The binder covers a surface of triosephosphate isomerase from Candidatus Saccharibacteria formed by an exposed strand near the N terminus and the neighbouring helix, where leucines lie among arginines. Both the structures and the binding outcomes described here come from computation, and none is measured.

Target sequence: MNKRLIIANWKMNLTINRASLLAHRLSERIAAKHHVEVVLCPSFLALQSLSLQVDHRKIKLGAQDCYWRDEGPYTGEISATQLRGLASYVIVGHSERRHVFSETDKEIRSKVLFSDRISSL

Starting sequence of the 89-residue minibinder: DDDDDVTVDRYGGALVITILFGGFPDFYVANPDPDEIIFIINFSAPPRDEEAYDRLQEEFIIGLVEAESLEEAEAVIRRAARAYRRLKQ

A model of the two together, with the target as the first chain:
Amino acid sequence: MNKRLIIANWKMNLTINRASLLAHRLSERIAAKHHVEVVLCPSFLALQSLSLQVDHRKIKLGAQDCYWRDEGPYTGEISATQLRGLASYVIVGHSERRHVFSETDKEIRSKVLFSDRISSL
Amino acid sequence: DDDDDVTVDRYGGALVITILFGGFPDFYVANPDPDEIIFIINFSAPPRDEEAYDRLQEEFIIGLVEAESLEEAEAVIRRAARAYRRLKQ
Repeated sequence: MNKRLIIANWKMNLTINRASLLAHRLSERIAAKHHVEVVLCPSFLALQSLSLQVDHRKIKLGAQDCYWRDEGPYTGEISATQLRGLASYVIVGHSERRHVFSETDKEIRSKVLFSDRISSL
Repeated sequence: DDDDDVTVDRYGGALVITILFGGFPDFYVANPDPDEIIFIINFSAPPRDEEAYDRLQEEFIIGLVEAESLEEAEAVIRRAARAYRRLKQ
């Protein structure tokens, strides 16, 4: 069987309570499999709570975006440095960011320096 | 209609399957591990019935984890797409 990576992008959906309940149910039913990795990408609001809740052998977490600076006067942005310890993956270059929010290829490339394997366009 | 909700791509030997539940098309642009099958699920437009939608997500993800072949995964995807469409109506 090929290795499987299952990435669930929740976008701007699920309250923290609903995200917590869904992650709990998934954690109970997913058996840890060597060749299967499940990545849940909740809103930023849920990352901290889910990171403390999930069994990381079964479920990894991803951020839906990040900014390309480690820190600074970028009101409203979240850096990869701030996500360290909470998320193992970051979605960069998602089609919604390019289409709705007009992100450029240059901005996306800057964000890739902080992501492992997840990119969407 | 089921085919419009799913895209299939191959990058560097990896099979990338993108599933949309009401939203913009999406795709994966990285240099993925050629031994992987990558399922990218976009939970875009939630229907009014939040509990049923959360249950749909749970069953869909579990189905993809438990699938033992690509054929089984395709069946799981089709079933989830039909369930989503019923919830939207």

The binder's third strand pairs with target residues K3 to N9, while its first helix lies along target R18 to I30. Each step modifies the parent sequence, meaning the best design so far. Substitutions always refer to the binder.

## Step 1: F39L/L64A

The binder with F39L/L64A is predicted to underperform the parent sequence. Strand position 39 and helix position 64 both still touch target I6 and R4. Smaller side chains may fill this shared site less well, but their effects cannot be separated.

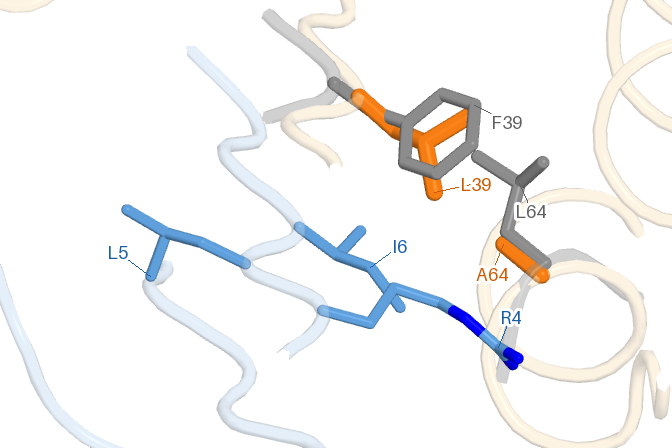
F39L/L64A beside target R4, L5 and I6, with old side chains gray, new ones orange and target residues blue. Throughout, dashed lines are the polar contacts of just the one model drawn; some don't hold up in repeat predictions, and the text doesn't count them.

## Step 2: F24D/Y28W

With F24D/Y28W, the modelled association with the target seems to hold. Loop position 24 only grazes target S95 in either form, and neither tyrosine nor tryptophan at 28 makes a steady contact, so little appears to be at stake. The parent sequence is kept.

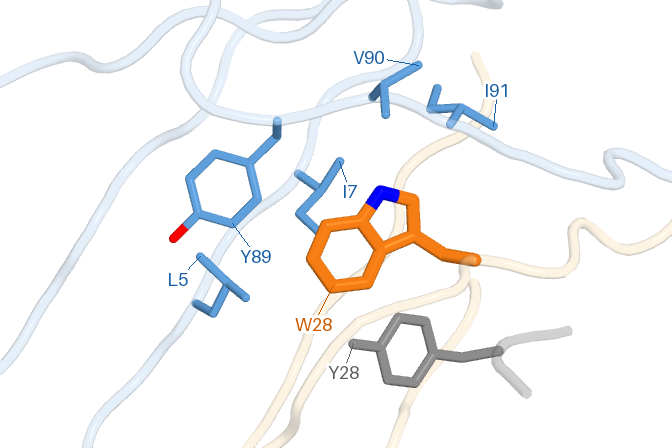
Y28W with target L5, I7, Y89, V90 and I91, the old binder superposed on the new pose.

## Step 3: Y28F/E58I

Y28F/E58I is expected to improve binding. In the helix, E58 lay against target R25 and formed a salt bridge with R29. Isoleucine gives up the bridge but reaches target L22 and L26 as well as R25, plausibly covering nonpolar surface that suits a carboxylate poorly. In the loop, F28 gains contact with target V112, and elsewhere binder E51 pairs with target R25. Either substitution may contribute, and both are carried forward.

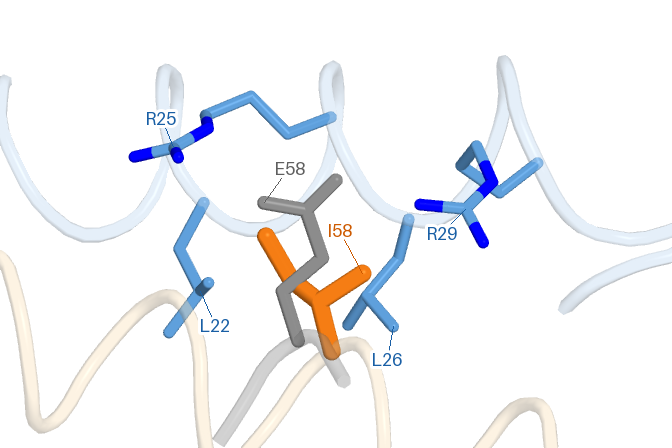
E58I among target L22, R25, L26 and R29.

## Step 4: D26Q/L64A

For the D26Q/L64A variant, the modelled interface binds far worse. Loop position 26 lies only loosely near target H94 before and after, and A64 retains the leucine's contacts with target R4 and I6. The pose shifts, but the individual contacts do not account for so large a loss.

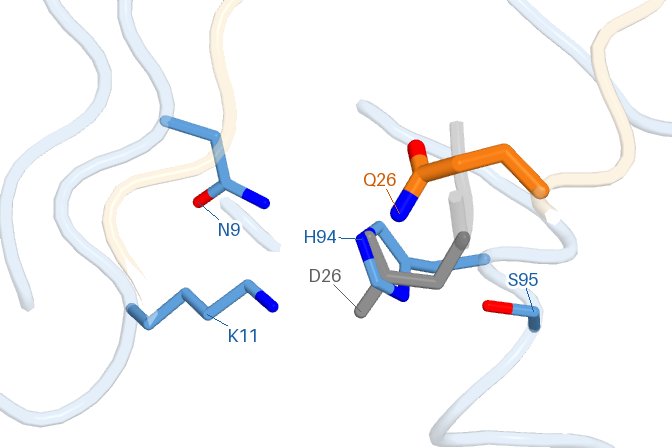
D26Q near target N9, K11, H94 and S95.

## Step 5: F27L/F43V

Introducing F27L/F43V greatly lowers the binder's predicted affinity. In the loop, L27 keeps the contacts with target I7 and I91 and adds H94. On the strand, V43 preserves the backbone hydrogen bonds and still meets target W10, but touches N9 in place of A8. Reduced aromatic bulk at either site may be responsible.

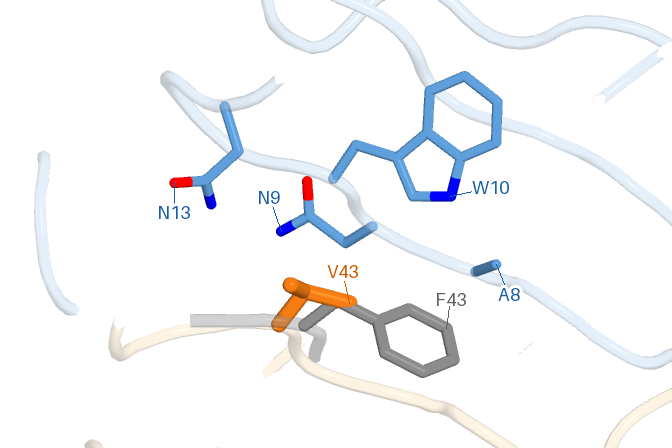
F43V with target A8, N9, W10 and N13.

## Step 6: F28W/E50M

In the model, F28W/E50M seems unfavorable to binding. The larger ring at 28 loses contact with target V112. At helix position 50, methionine still rests against target R18 but, being uncharged, cannot keep the salt bridge. Either loss could matter.

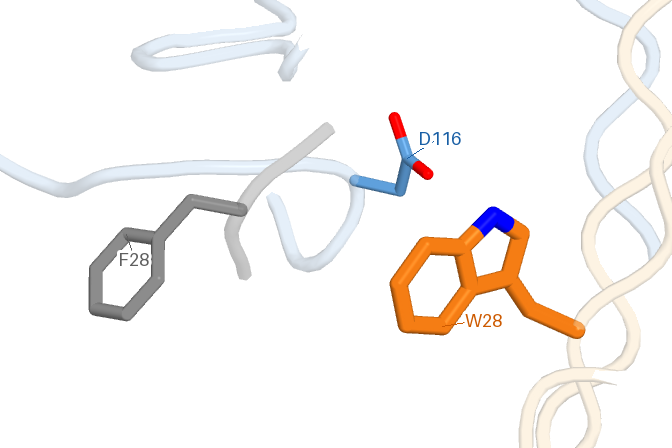
F28W with target D116, the old binder overlaid on the new pose.

## Step 7: A30R/I37Q

The binder with A30R/I37Q is predicted to match the parent sequence, which is retained. Loop position 30 remains peripheral. Q37 preserves the strand pairing with target K3 and L5 and adds a hydrogen bond to R4, while binder V65 loses its own to that arginine. Position 37 seems to contribute mainly through its backbone.

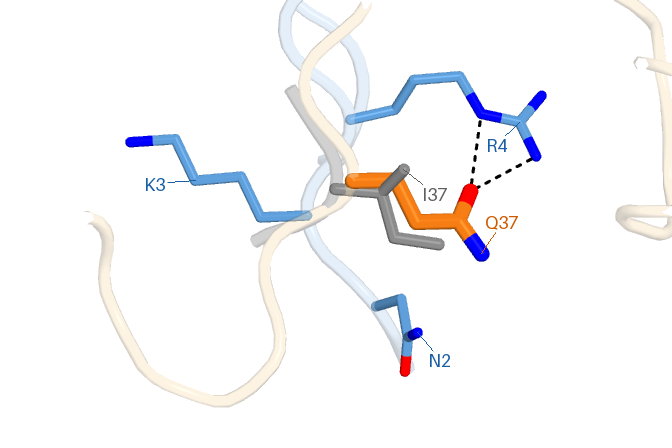
I37Q alongside target N2, K3 and R4.

## Step 8: I38V/I58E

With I38V/I58E, the computed association seems to deteriorate. The shorter strand residue V38 still meets target L5. E58 forms salt bridges with target R25 and R29 but leaves L22 and L26, and binder E51 loses its bridge to R25. Charge pairing appears a poor exchange for nonpolar cover, although I38V may share the cost.

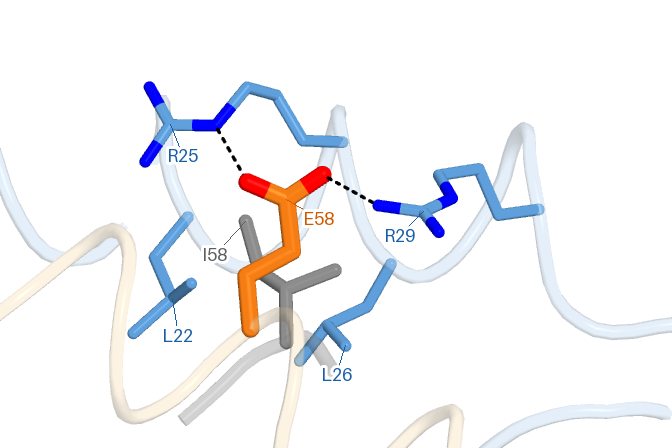
I58E facing target L22, R25, L26 and R29.

## Step 9: I61V/L64M

I61V/L64M is expected to weaken binding substantially. Both helix positions keep their partners, target L26 and V38 for 61 and target R4 and I6 for 64. The contacts offer no explanation, though a shorter valine and a more flexible methionine may fit this nonpolar groove less snugly.

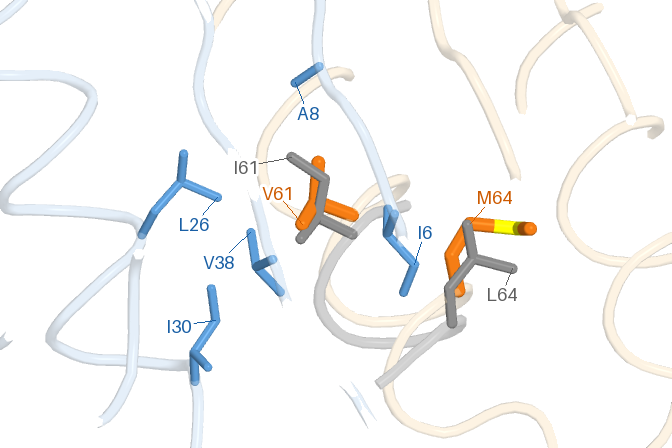
I61V/L64M with target I6, A8, L26, I30 and V38.

## Step 10: D26E/D54Y

For the D26E/D54Y variant, the predicted interface binds no differently, and the parent sequence stands. Position 26 remains marginal. In the helix, Y54 gives up the salt bridge to target R18, keeps L22 and reaches L14, which may compensate. Binder F43 also loses target A8, suggesting that this particular contact is dispensable.

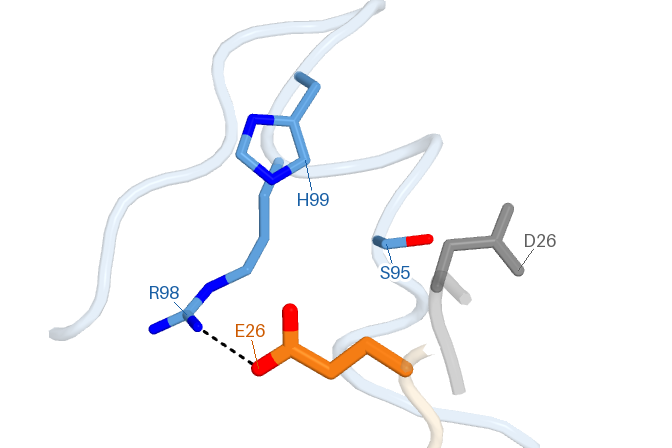
D26E with target S95, R98 and H99, the old binder superposed on the new pose.

## Step 11: L64S/E68F

Introducing L64S/E68F sharply lowers the computed affinity. Loop position 68 is at the fringe, brushing target M1 as glutamate and R4 as phenylalanine. S64 keeps the backbone hydrogen bond to target R4 and still touches I6, but a small polar side chain is probably a poor partner for that isoleucine.

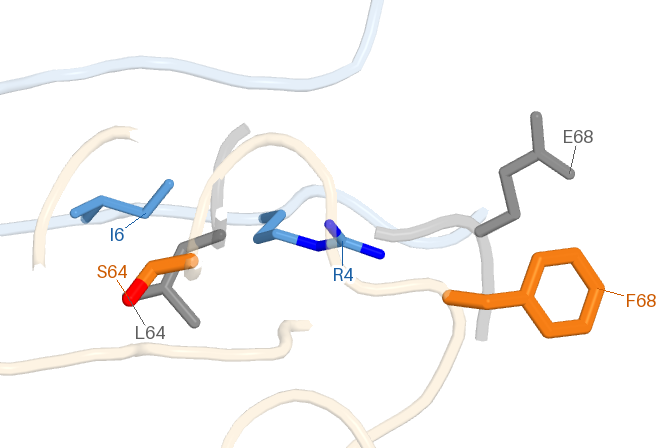
L64S/E68F next to target R4 and I6.

## Step 12: E51W/I58K

E51W/I58K seems unfavorable to predicted binding. Helix position 51 trades its salt bridge with target R25 for contact with L21. K58 still lies along target R25 and L26, but loses L22 and brings a positive charge close to R29. Both substitutions plausibly worsen the charge match with this arginine-rich helix.

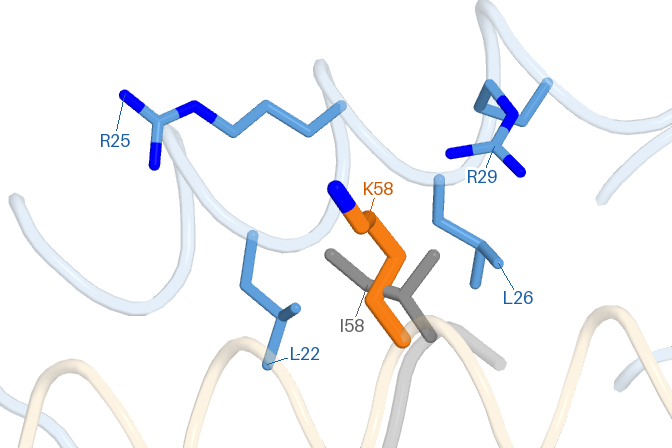
I58K among target L22, R25, L26 and R29.

## Step 13: E36D/D54E

The binder with E36D/D54E is modelled as matching the parent sequence, so neither substitution is adopted. Loop residue D36 stays against target K3 and adds a hydrogen bond to its backbone. The longer E54 bridges target R25 as well as R18, but leaves L22, and binder E51 loses R25. The charge pairs seem merely redistributed.

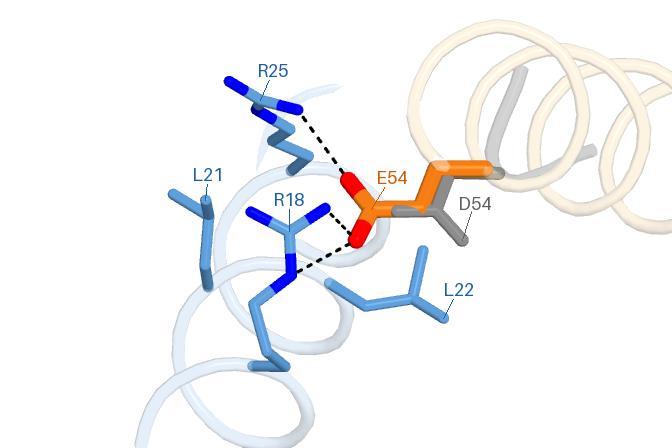
D54E with target R18, L21, L22 and R25.

## Step 14: I41L/R55Y

With I41L/R55Y, the modelled association seems to deteriorate. L41 maintains the strand pairing with target I7 and N9 and gains side-chain contact with I6 and I7, while helix position 55 loses a glancing contact with target R25. The pose shifts and binder D54 leaves target L22, so the leucine may be accommodated at the expense of the wider fit.

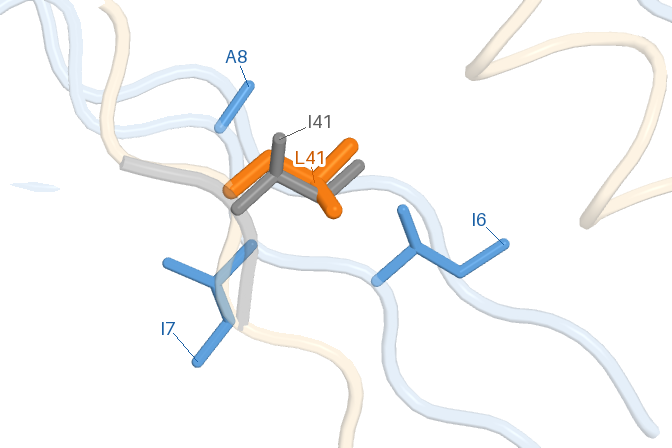
I41L against target I6, I7 and A8.

## Step 15: F39E/F43L

F39E/F43L is expected to weaken binding severely. E39 forms a salt bridge with target R4 but no longer covers I6, and L43 loses target A8 and W10 along with the backbone hydrogen bond to N13. Strand pairing survives at both positions, which suggests that it is insufficient without the aromatic side chains.

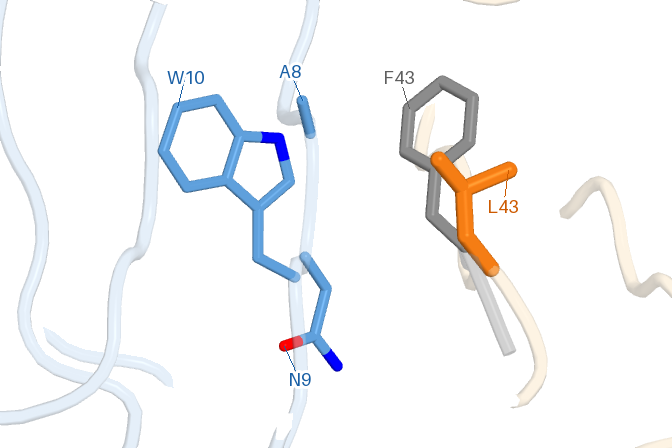
F43L beside target A8, N9 and W10.

## Step 16: D33E/I62V

For the D33E/I62V variant, the interface is predicted to bind better. In the parent sequence, loop residue D33 hardly reaches target K3, whereas the longer glutamate forms a salt bridge. In the helix, V62 loses target I30 but keeps R29, which binder I58 now also touches. The bridge is a plausible source of the gain, though it is not isolated. Both substitutions are carried forward.

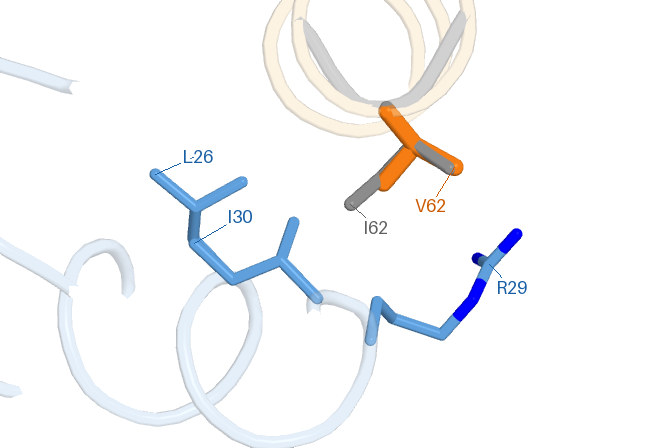
I62V with target L26, R29 and I30.

## Step 17: A30I/I58E

Introducing A30I/I58E greatly lowers the predicted affinity. Position 30 loses only faint contacts with target V112 and L113. E58 again bridges target R25 and R29 while abandoning L22 and L26. The loss recurs without I38V, pointing toward position 58.

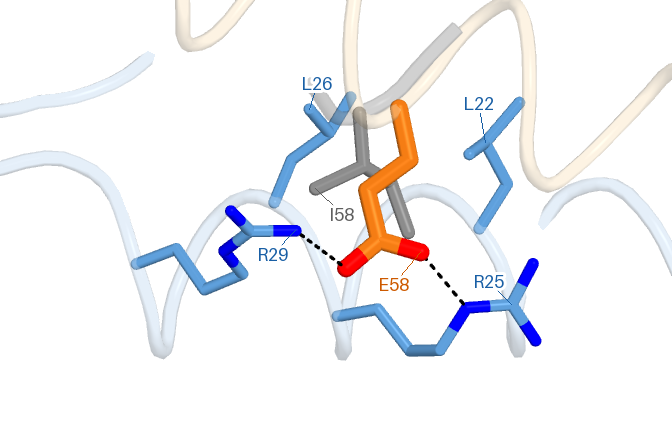
I58E near target L22, R25, L26 and R29.

## Step 18: I38V/I58E

In the updated parent sequence, I38V/I58E seems highly unfavorable to computed binding. V38 retains target L5, while E58 pairs with target R29 and again leaves both leucines. Binder F24 also loses its backbone hydrogen bond to target K11, and binder I61 loses target V38, which may explain why the penalty exceeds that in step 8.

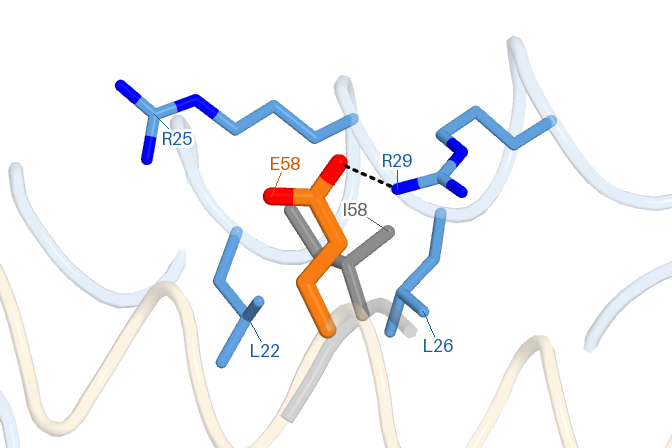
I58E opposite target L22, R25, L26 and R29.

## The resulting design

The best design is that of step 16, carrying Y28F/D33E/E58I/I62V. It is predicted to bind far better than the starting sequence, with a confidently modelled interface.

Final sequence: DDDDDVTVDRYGGALVITILFGGFPDFFVANPEPDEIIFIINFSAPPRDEEAYDRLQIEFIVGLVEAESLEEAEAVIRRAARAYRRLKQ

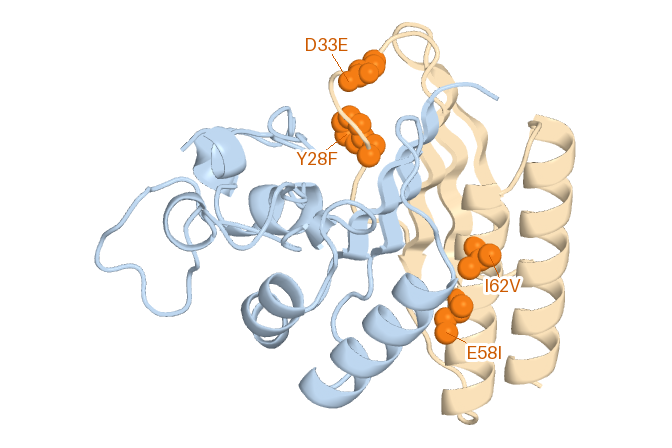
The final complex, with the target pale blue, the binder pale orange and side chains that differ from the start as orange spheres.

The predictions favor a binder strand paired with target K3 to N9, with phenylalanine at 39 over target R4 and I6 and at 43 against target W10. On the binder helix, they favor isoleucine at 58 over target L22 and L26, isoleucine at 61 against target L26 and V38, and leucine at 64 against target I6. Every variant replacing L64 fares worse, although substitutions are always tested in pairs, so individual assignments remain inferences.

Acidic residues are favored around this nonpolar core, with binder E33 at target K3, E51 at R25, D54 at R18 and E59 at R29. Binder positions 37 and 54 appear tolerant of change. The predictions argue against either charge at 58, smaller or polar replacements for the core residues, and salt bridges gained at the cost of nonpolar packing.